# A nanobody against transmembrane protein 256

The surface this nanobody covers on transmembrane protein 256, from jawed vertebrates, is mostly helical, with a few loop residues alongside. It mixes aromatic and aliphatic side chains with polar and charged ones. All structures and binding outcomes described here are computed predictions, and none comes from an experiment.

Target sequence: MAAVVFRRVAGLSGALAVGLGAYGAHGFRRSDRDEYLKELFETANKYHFLHSLALLGVPHCRKPLLAGSLLTSGMVMFCGALYYQAVTGDPVFTRAAPFGGTMLIVGWAAMAL

Starting nanobody (VHH, 122 residues): QVQLQESGGGLVQAGGSLRLSCAVSGSISDGDILDWYRQAPGKQRELVASLYHGSYTDYADSVKGRFTITRDNAKNTVYLQMNSLKPEDTAVYYCHALKFPGKPPVIGYDYWGQGTQVTVSS

Folding the sequences together gives this model.
């Protein structure tokens, strides 16, 4: 059950990360937005991609539901906050990014259990 | 490390104005957030105003239109201009920074000033 779910999530998330990366390289990087927002988009895309790959490893964990849920939720919160600010300029979710980052750290640690 | 030192507090009549200053010792990066908080007697500390990247600002509903947060990069100082003050604005006002020491902003660190008393008499 958990193995199939997280493999499917990893695949869909990875595909989205590739698509957003193409947008980032060909559209967003060339826009009039300031350099900080461009860097945020690239950071969000990098973490999105890396953690999509991490989810492929989740089925091999002792506690795949715990690790997978933390990594997925952390990825959505962290990457979502950064993507949102990069695209809109609105920093409303900026304070949530560290909570997402903490969830990612704990998710990685859970993979070691 | 960052140190924050507030000044400019005092006693003022209702309807008056004050400008608080927060001198910042150390560097503030593009992604860091600068805030003013206040704490009235017997109440929890509440967020009053925030300054984000790109001069984007946000305010508590209770002070919107009356308070303005600004920054002077040359002096490394954050200001809170408080107009049309009410007795309800009486509190200790704290300067706060949420710093993200690395890229990406995975971990944030809170830095607080000592606070400055603002008293608004009726």

Residues are numbered sequentially along each chain, not by an antibody scheme. At the start, the binder's CDR1 and CDR2 lie against the target's Asp34 to Leu37 and Asp90 to Arg95, while CDR3 reaches the target's Tyr47, Phe78, Leu82 and Pro98. Every mutation is in the binder, and each step is compared with the parent, the best design up to that point.

## 1. Y52R/Y56N

Y52R/Y56N appears highly detrimental to predicted binding. In the parent's CDR2, Tyr52 rests on the target's Pro91 and hydrogen-bonds to its Arg95, while Tyr56 lies over the target's Asp90 and Pro91 and hydrogen-bonds to the aspartate. The variant cannot be placed reliably on the target. Losing both rings, or bringing a positive charge near Arg95, could be responsible. The parent is kept.

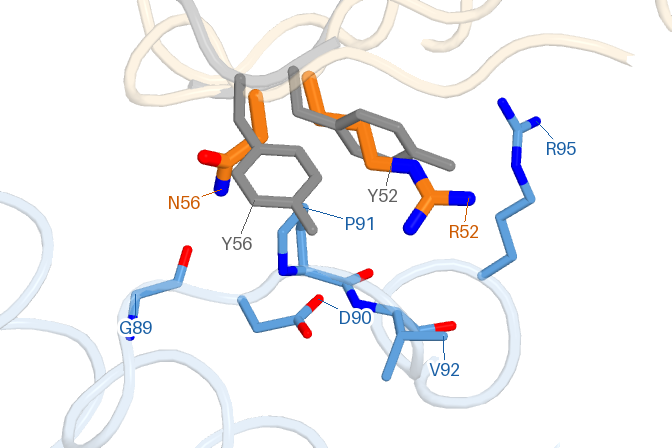
Y52R/Y56N laid onto the parent's pose near the target's Asp90, Pro91 and Arg95, with old side chains gray, new ones orange and target residues blue. Here and below, any dashes link polar atoms that lie close in one sampled model; the description keeps to bonds found in a majority of the models.

## 2. P104D/P105Q

As a variant of the parent, P104D/P105Q is predicted to be a stronger binder. In CDR3, Pro104 sits against the target's Thr43, Tyr47 and Phe78, which Asp104 only grazes. Gln105 keeps the proline's contact with the target's Leu82 and adds a hydrogen bond to its Tyr36. Elsewhere, the binder's Phe100 gains the target's Thr94, and the binder's Asp30 leaves Tyr36. The new bond or a less constrained loop may explain the gain, which belongs to the pair. This variant becomes the parent.

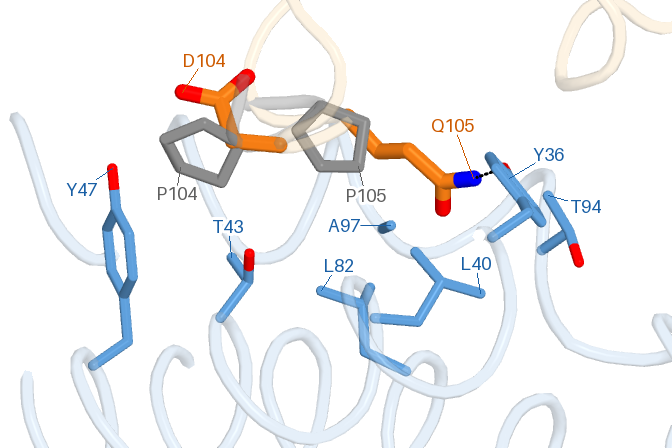
P104D/P105Q beside the target's Tyr36, Thr43, Tyr47 and Leu82.

## 3. L98F

The predicted outcome of L98F is a loss of binding. Leu98 in CDR3 only brushes the target's Arg95, whereas the phenylalanine settles against the target's Pro98. The binder's Tyr56 also loses its hydrogen bond to the target's Asp90. A ring against proline is normally a reasonable pairing, and these contacts do not clearly explain the loss. The mutation is not kept here.

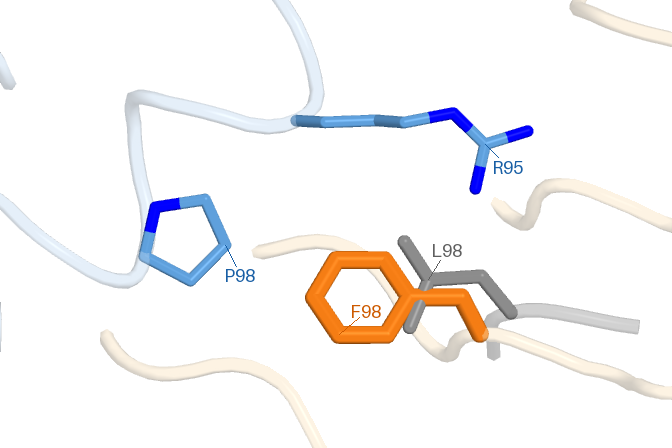
L98F with the target's Arg95 and Pro98.

## 4. D30E/D104S

Set against the parent, D30E/D104S is indistinguishable in computed binding. Asp30 in CDR1 has no lasting contact; the longer glutamate reaches the target's Tyr36 but also nears the like charge of its Asp34. Ser104 only skims the target's Tyr47, replacing an aspartate that is itself loosely engaged. The effects may be small or may cancel. The parent stays.

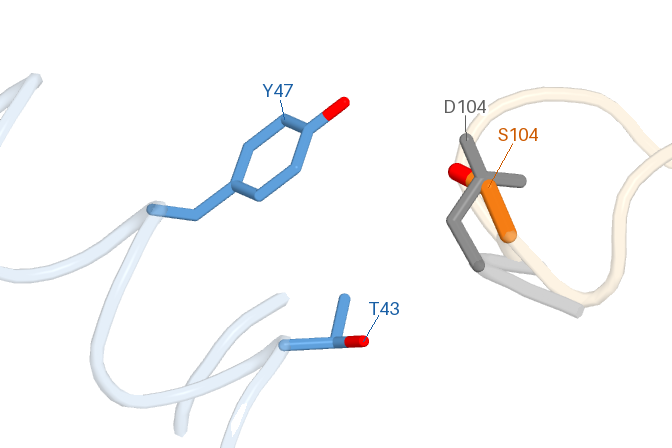
D104S near the target's Thr43 and Tyr47.

## 5. D30S/Y52F

D30S/Y52F likely disfavors complex formation in the model. Ser30 makes only glancing contact with the target's Tyr36. Phe52 still covers the target's Pro91 but has no hydroxyl to offer Arg95. The binder's Tyr56 and Gln105 lose their hydrogen bonds too, and new CDR3 contacts with the target's Ala97 and Ile105 do not appear to compensate. The missing hydroxyl may contribute, but it is not tested alone. Neither mutation is retained.

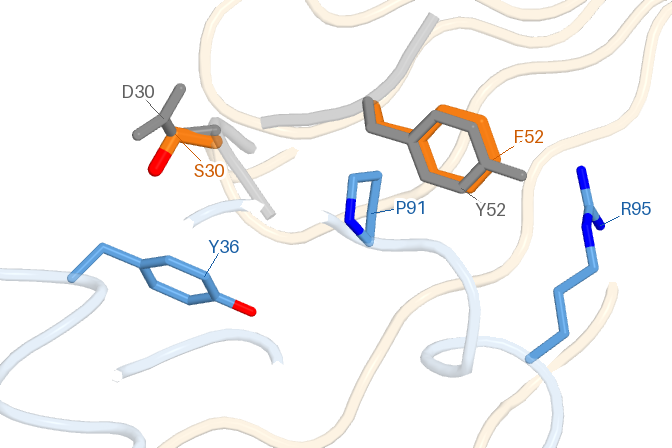
D30S/Y52F with the target's Tyr36, Pro91 and Arg95.

## 6. I33T

Swapped into the parent, I33T severely impairs predicted binding. Ile33 in CDR1 fits against the target's Thr94 and Arg95, which the smaller, more polar threonine scarcely reaches. The binder shifts, gaining contacts with the target's Thr94 and Ile105, while its Tyr56 and Gln105 lose their hydrogen bonds. The nonpolar bulk of isoleucine probably helps seat the whole nanobody, and it stays.

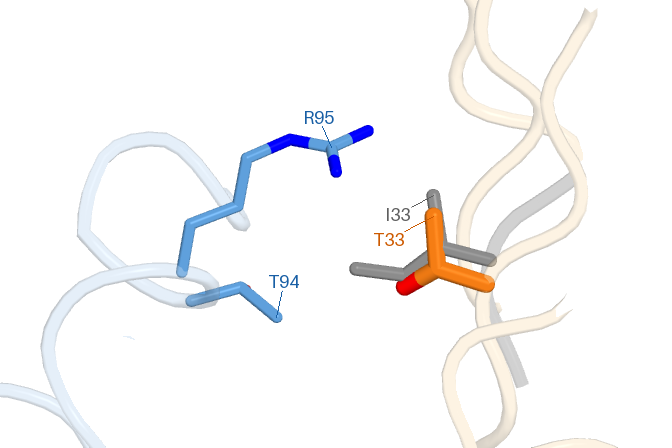
I33T against the target's Thr94 and Arg95.

## 7. S50A/K103T

S50A/K103T appears inconsequential for predicted binding. Ala50 in CDR2 gives up the serine's hydrogen bond to the target's Arg95. In CDR3, Lys103 forms a salt bridge with the target's Glu39; Thr103 instead nestles against its Tyr36, Glu39 and Leu40 and hydrogen-bonds to its Thr43. The binder's Tyr56 also loses its bond to the target's Asp90. Either these bonds matter little or the new contacts repay their loss. The parent is unchanged.

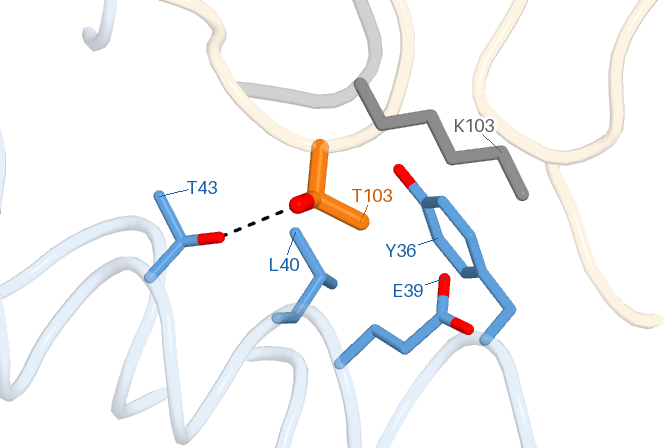
K103T among the target's Tyr36, Glu39, Leu40 and Thr43.

## 8. G108E

As a variant of the parent, G108E is expected to be a weaker binder. Gly108 in CDR3 hardly meets the target's Pro98, and glutamate makes fuller contact. Proline offers a carboxylate neither a countercharge nor a hydrogen-bond donor, so the cost of partly removing the charge from water may outweigh the added packing. The mutation is dropped.

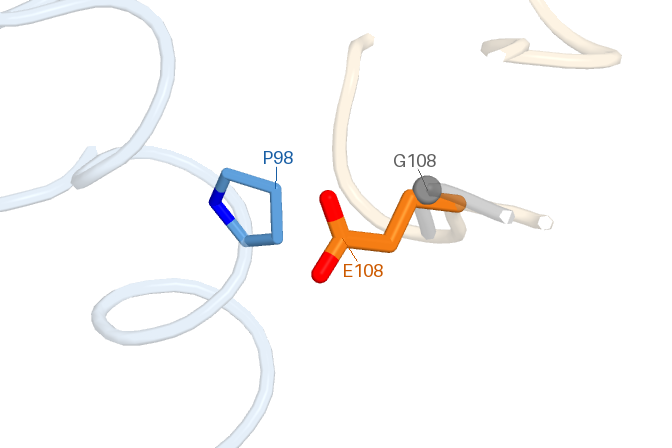
G108E next to the target's Pro98.

## 9. Y52L/V106P

The computed outcome of Y52L/V106P is a large loss of binding. No dependable pose emerges. Leucine removes the ring and hydroxyl with which Tyr52 meets the target's Pro91 and Arg95. Proline constrains the CDR3 backbone where Val106 fits against the target's Tyr47, Phe78 and Gly101. Either change could be damaging, and neither is carried forward.

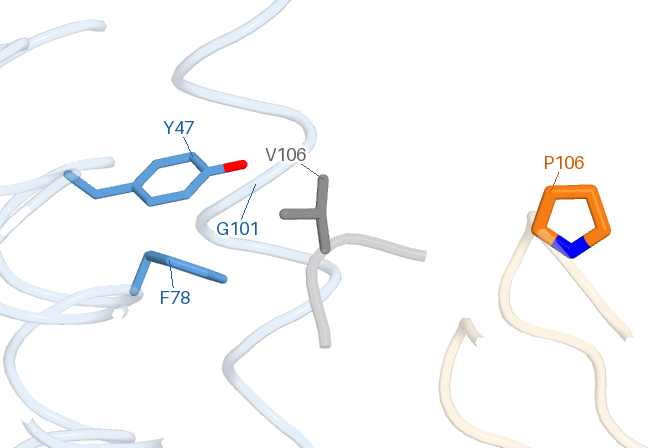
V106P laid onto the parent's pose beside the target's Tyr47, Phe78 and Gly101.

## 10. Y52M

Set against the parent, Y52M is far inferior in predicted binding. This single change is enough to leave the complex without a credible pose. Methionine is hydrophobic but flexible, with no flat face for the target's Pro91 and no hydroxyl for its Arg95. Of the replacements at binder position 52, only phenylalanine preserves a pose, which suggests that the ring matters most. Tyr52 remains.

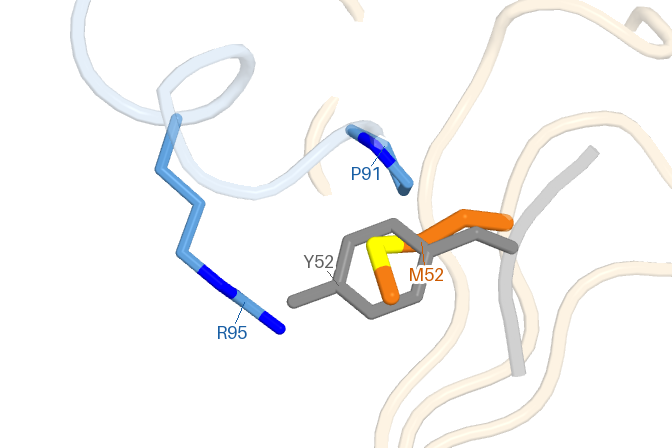
Y52M near the target's Pro91 and Arg95.

## 11. F100V/G108E

F100V/G108E likely disfavors complex formation, and by a wide computed margin. Phe100 in CDR3 spans the target's Thr94 and Pro98; valine reaches only Thr94, while Glu108 again meets Pro98. The pose moves, bringing the binder's Pro101 onto the target's Phe78, Ala97 and Pro98 and breaking the hydrogen bonds of the binder's Tyr56 and Gln105. G108E alone costs less, so losing the ring probably adds to the damage. The parent is kept.

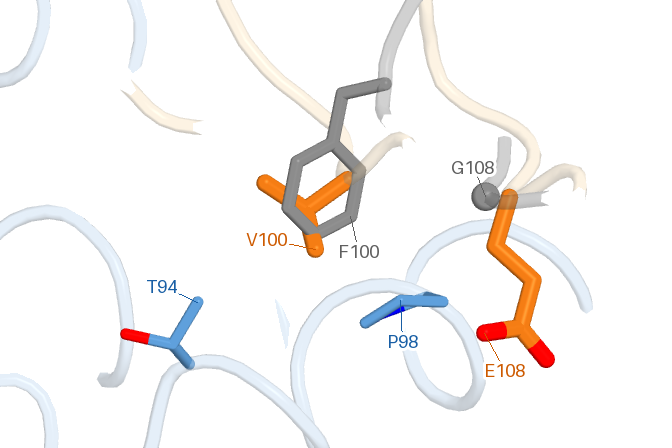
F100V/G108E with the target's Thr94 and Pro98.

## 12. H53T

Swapped into the parent, H53T sharply impairs modelled binding. His53 in CDR2 hydrogen-bonds to the target's Asp34 and leans on its Tyr36. Threonine retains the Tyr36 contact, which the binder's Asp30 now shares, but loses the bond. The imidazole's reach to the carboxylate seems to be what matters, and a short hydroxyl side chain does not replace it. His53 stays.

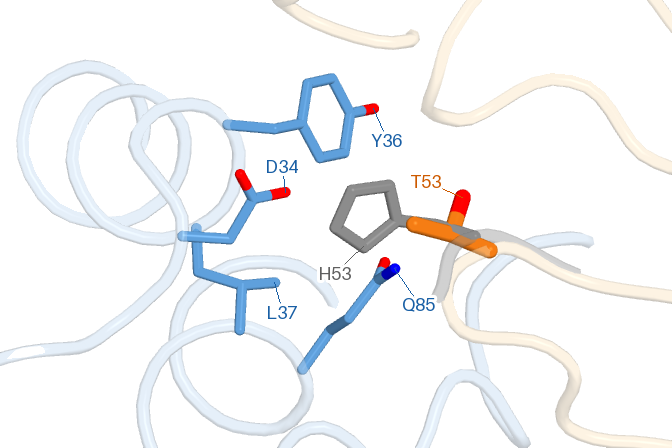
H53T near the target's Asp34, Tyr36 and Leu37.

## 13. P101A/G108A

P101A/G108A appears beneficial to predicted binding. Neither proline nor alanine at binder position 101 holds a steady contact. Ala108 sets a methyl group against the target's Pro98, plausibly gaining packing without the charge that glutamate brings. Altered CDR3 flexibility could also contribute, so neither mutation takes sole credit. The binder's Tyr56 loses its hydrogen bond to the target's Asp90, which therefore seems dispensable. This variant becomes the parent.

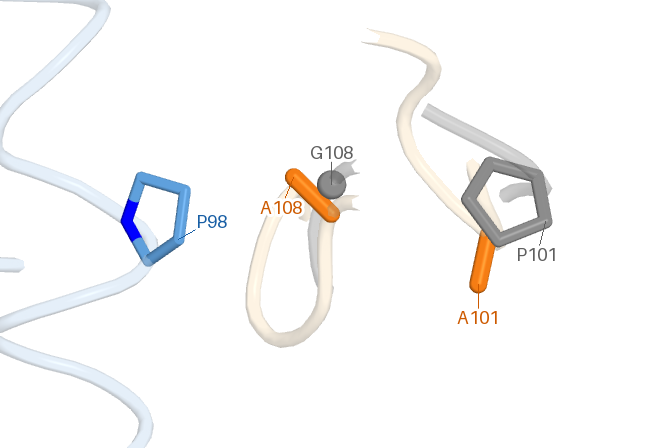
P101A/G108A with the target's Pro98.

## 14. D35I/D104G

As a variant of the parent, D35I/D104G is predicted to be a much weaker binder. Ile35 cannot reproduce the salt bridge from Asp35 to the target's Arg95, and the binder's Ile33, Ser50 and Tyr52 lose their hold on that arginine as well. Gly104 forfeits the packing and hydrogen bond that Asp104 makes with the target's Tyr47 in this parent. The binder's Gln105 finds the target's Gln85 and Ala97, apparently to little avail. The unravelling around Arg95 is a likely cause, though the two mutations are not separated. Both are discarded.

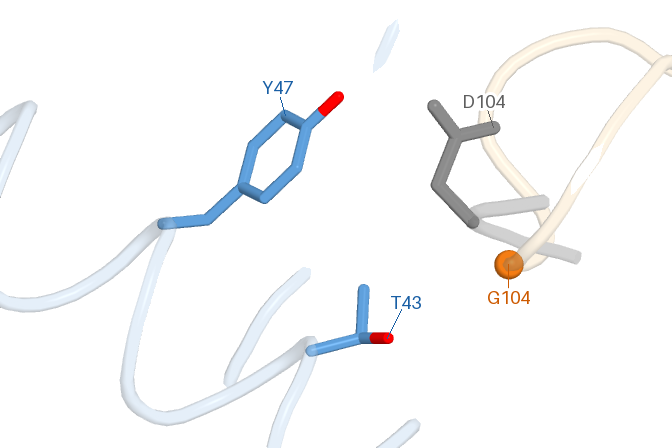
D104G beside the target's Thr43 and Tyr47.

## 15. Y56V/F100Y

The predicted outcome of Y56V/F100Y is a loss of binding. Val56 still touches the target's Pro91 but no longer covers its Asp90. Tyr100 stays on the target's Pro98 and trades packing on Thr94 for a hydrogen bond to that residue's backbone. Reduced coverage of the target loop, or the cost of burying a hydroxyl, may outweigh the new bond. The parent stands.

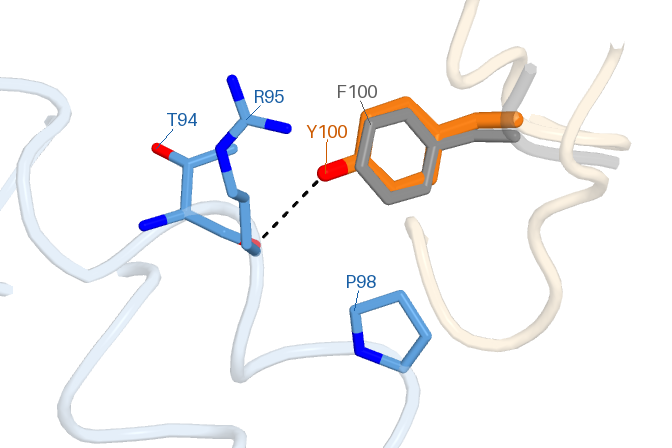
F100Y with the target's Thr94, Arg95 and Pro98.

## 16. D35E

Set against the parent, D35E is inferior in computed binding. Both acids form a salt bridge with the target's Arg95, so the contacts alone do not explain the difference. Glutamate's extra methylene may worsen the geometry or add flexibility that must be lost on binding. Asp35 is retained.

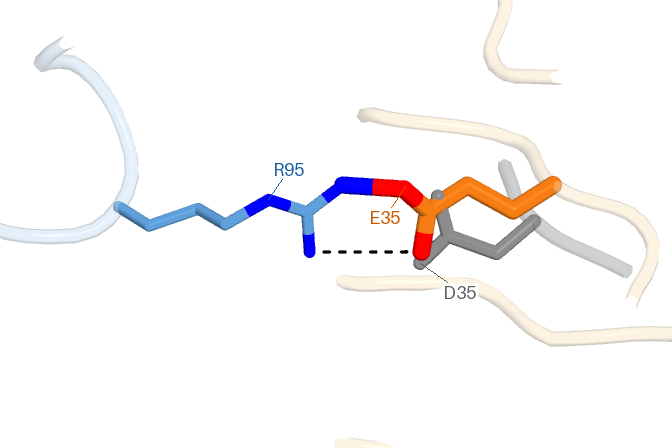
D35E facing the target's Arg95.

## 17. I33T/D104L

In the model, I33T/D104L likely disfavors complex formation to a large degree. Thr33 again falls short of the target's Thr94 and Arg95. Leu104 lies against the target's Thr43 and Tyr47 but cannot form the aspartate's hydrogen bond. Since I33T alone is very costly in an earlier parent, this step says little about leucine itself. Neither is kept.

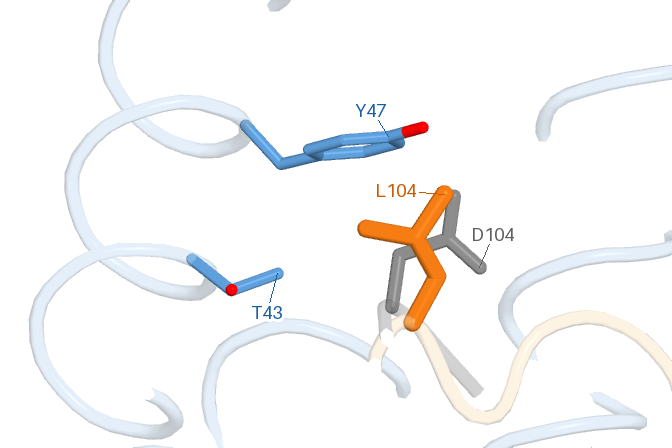
D104L against the target's Thr43 and Tyr47.

## 18. L98F

Swapped into the present parent, L98F boosts predicted binding. Leu98 now rests on the target's Arg95, and phenylalanine keeps that contact while extending to its Pro98. The binder's Asp104 gains contact with the target's Thr43 and a salt bridge to its Lys46. These gains seem to outweigh the loss of Tyr52's hydrogen bond to the target's Arg95 and of Gln105's contact with its Leu82.

The same mutation is unfavorable in step 3, and the two parents differ only by P101A/G108A. That pair may let CDR3 seat the ring against both target residues at once. L98F is carried forward.

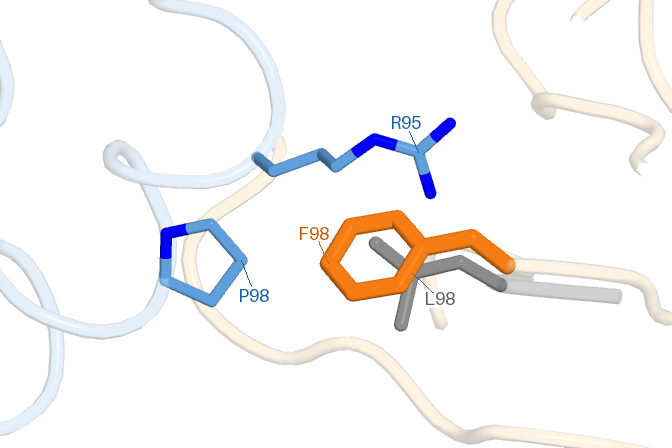
L98F between the target's Arg95 and Pro98.

## The resulting design

The best design is L98F/P101A/P104D/P105Q/G108A, with all its changes in CDR3. It is predicted to bind far better than the starting nanobody, and its interface is modelled with confidence.

Final sequence: QVQLQESGGGLVQAGGSLRLSCAVSGSISDGDILDWYRQAPGKQRELVASLYHGSYTDYADSVKGRFTITRDNAKNTVYLQMNSLKPEDTAVYYCHAFKFAGKDQVIAYDYWGQGTQVTVSS

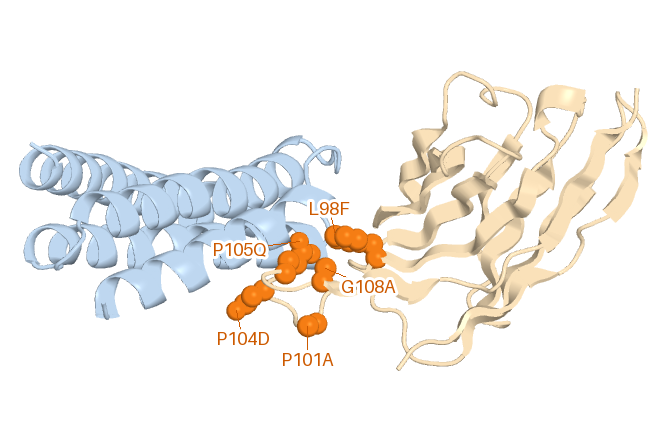
The whole final complex, with the target pale blue, the binder pale orange and the side chains that differ from the start as orange spheres.

## What the target asks of a binder

The predictions favor a close fit around the target's Arg95, with a short acid at binder position 35 and the nonpolar bulk of isoleucine at 33. In CDR2 they favor tyrosine at 52, apparently mainly for its ring against the target's Pro91, and histidine at 53 for the target's Asp34. Tyr56 is worth keeping, although its hydrogen bond seems optional.

At the target's Pro98, the favored partners are nonpolar: Phe100, a small Ala108 introduced with Ala101, and Phe98 once those alanines are present. The binder's Asp104 and Gln105, supported as a pair, supply polar contacts to the target's Lys46, Tyr47 and Tyr36. Val106 covers the target's Tyr47 and Phe78, though it is never changed alone. Binder positions 30, 50 and 103 look more tolerant, on the evidence of paired mutations only.

The predictions argue against nonaromatic residues at binder position 52, threonine at 33 or 53, a longer acid at 35 and glutamate at 108. They also caution against counting on a new contact to help, or judging a CDR3 mutation apart from the rest of its loop.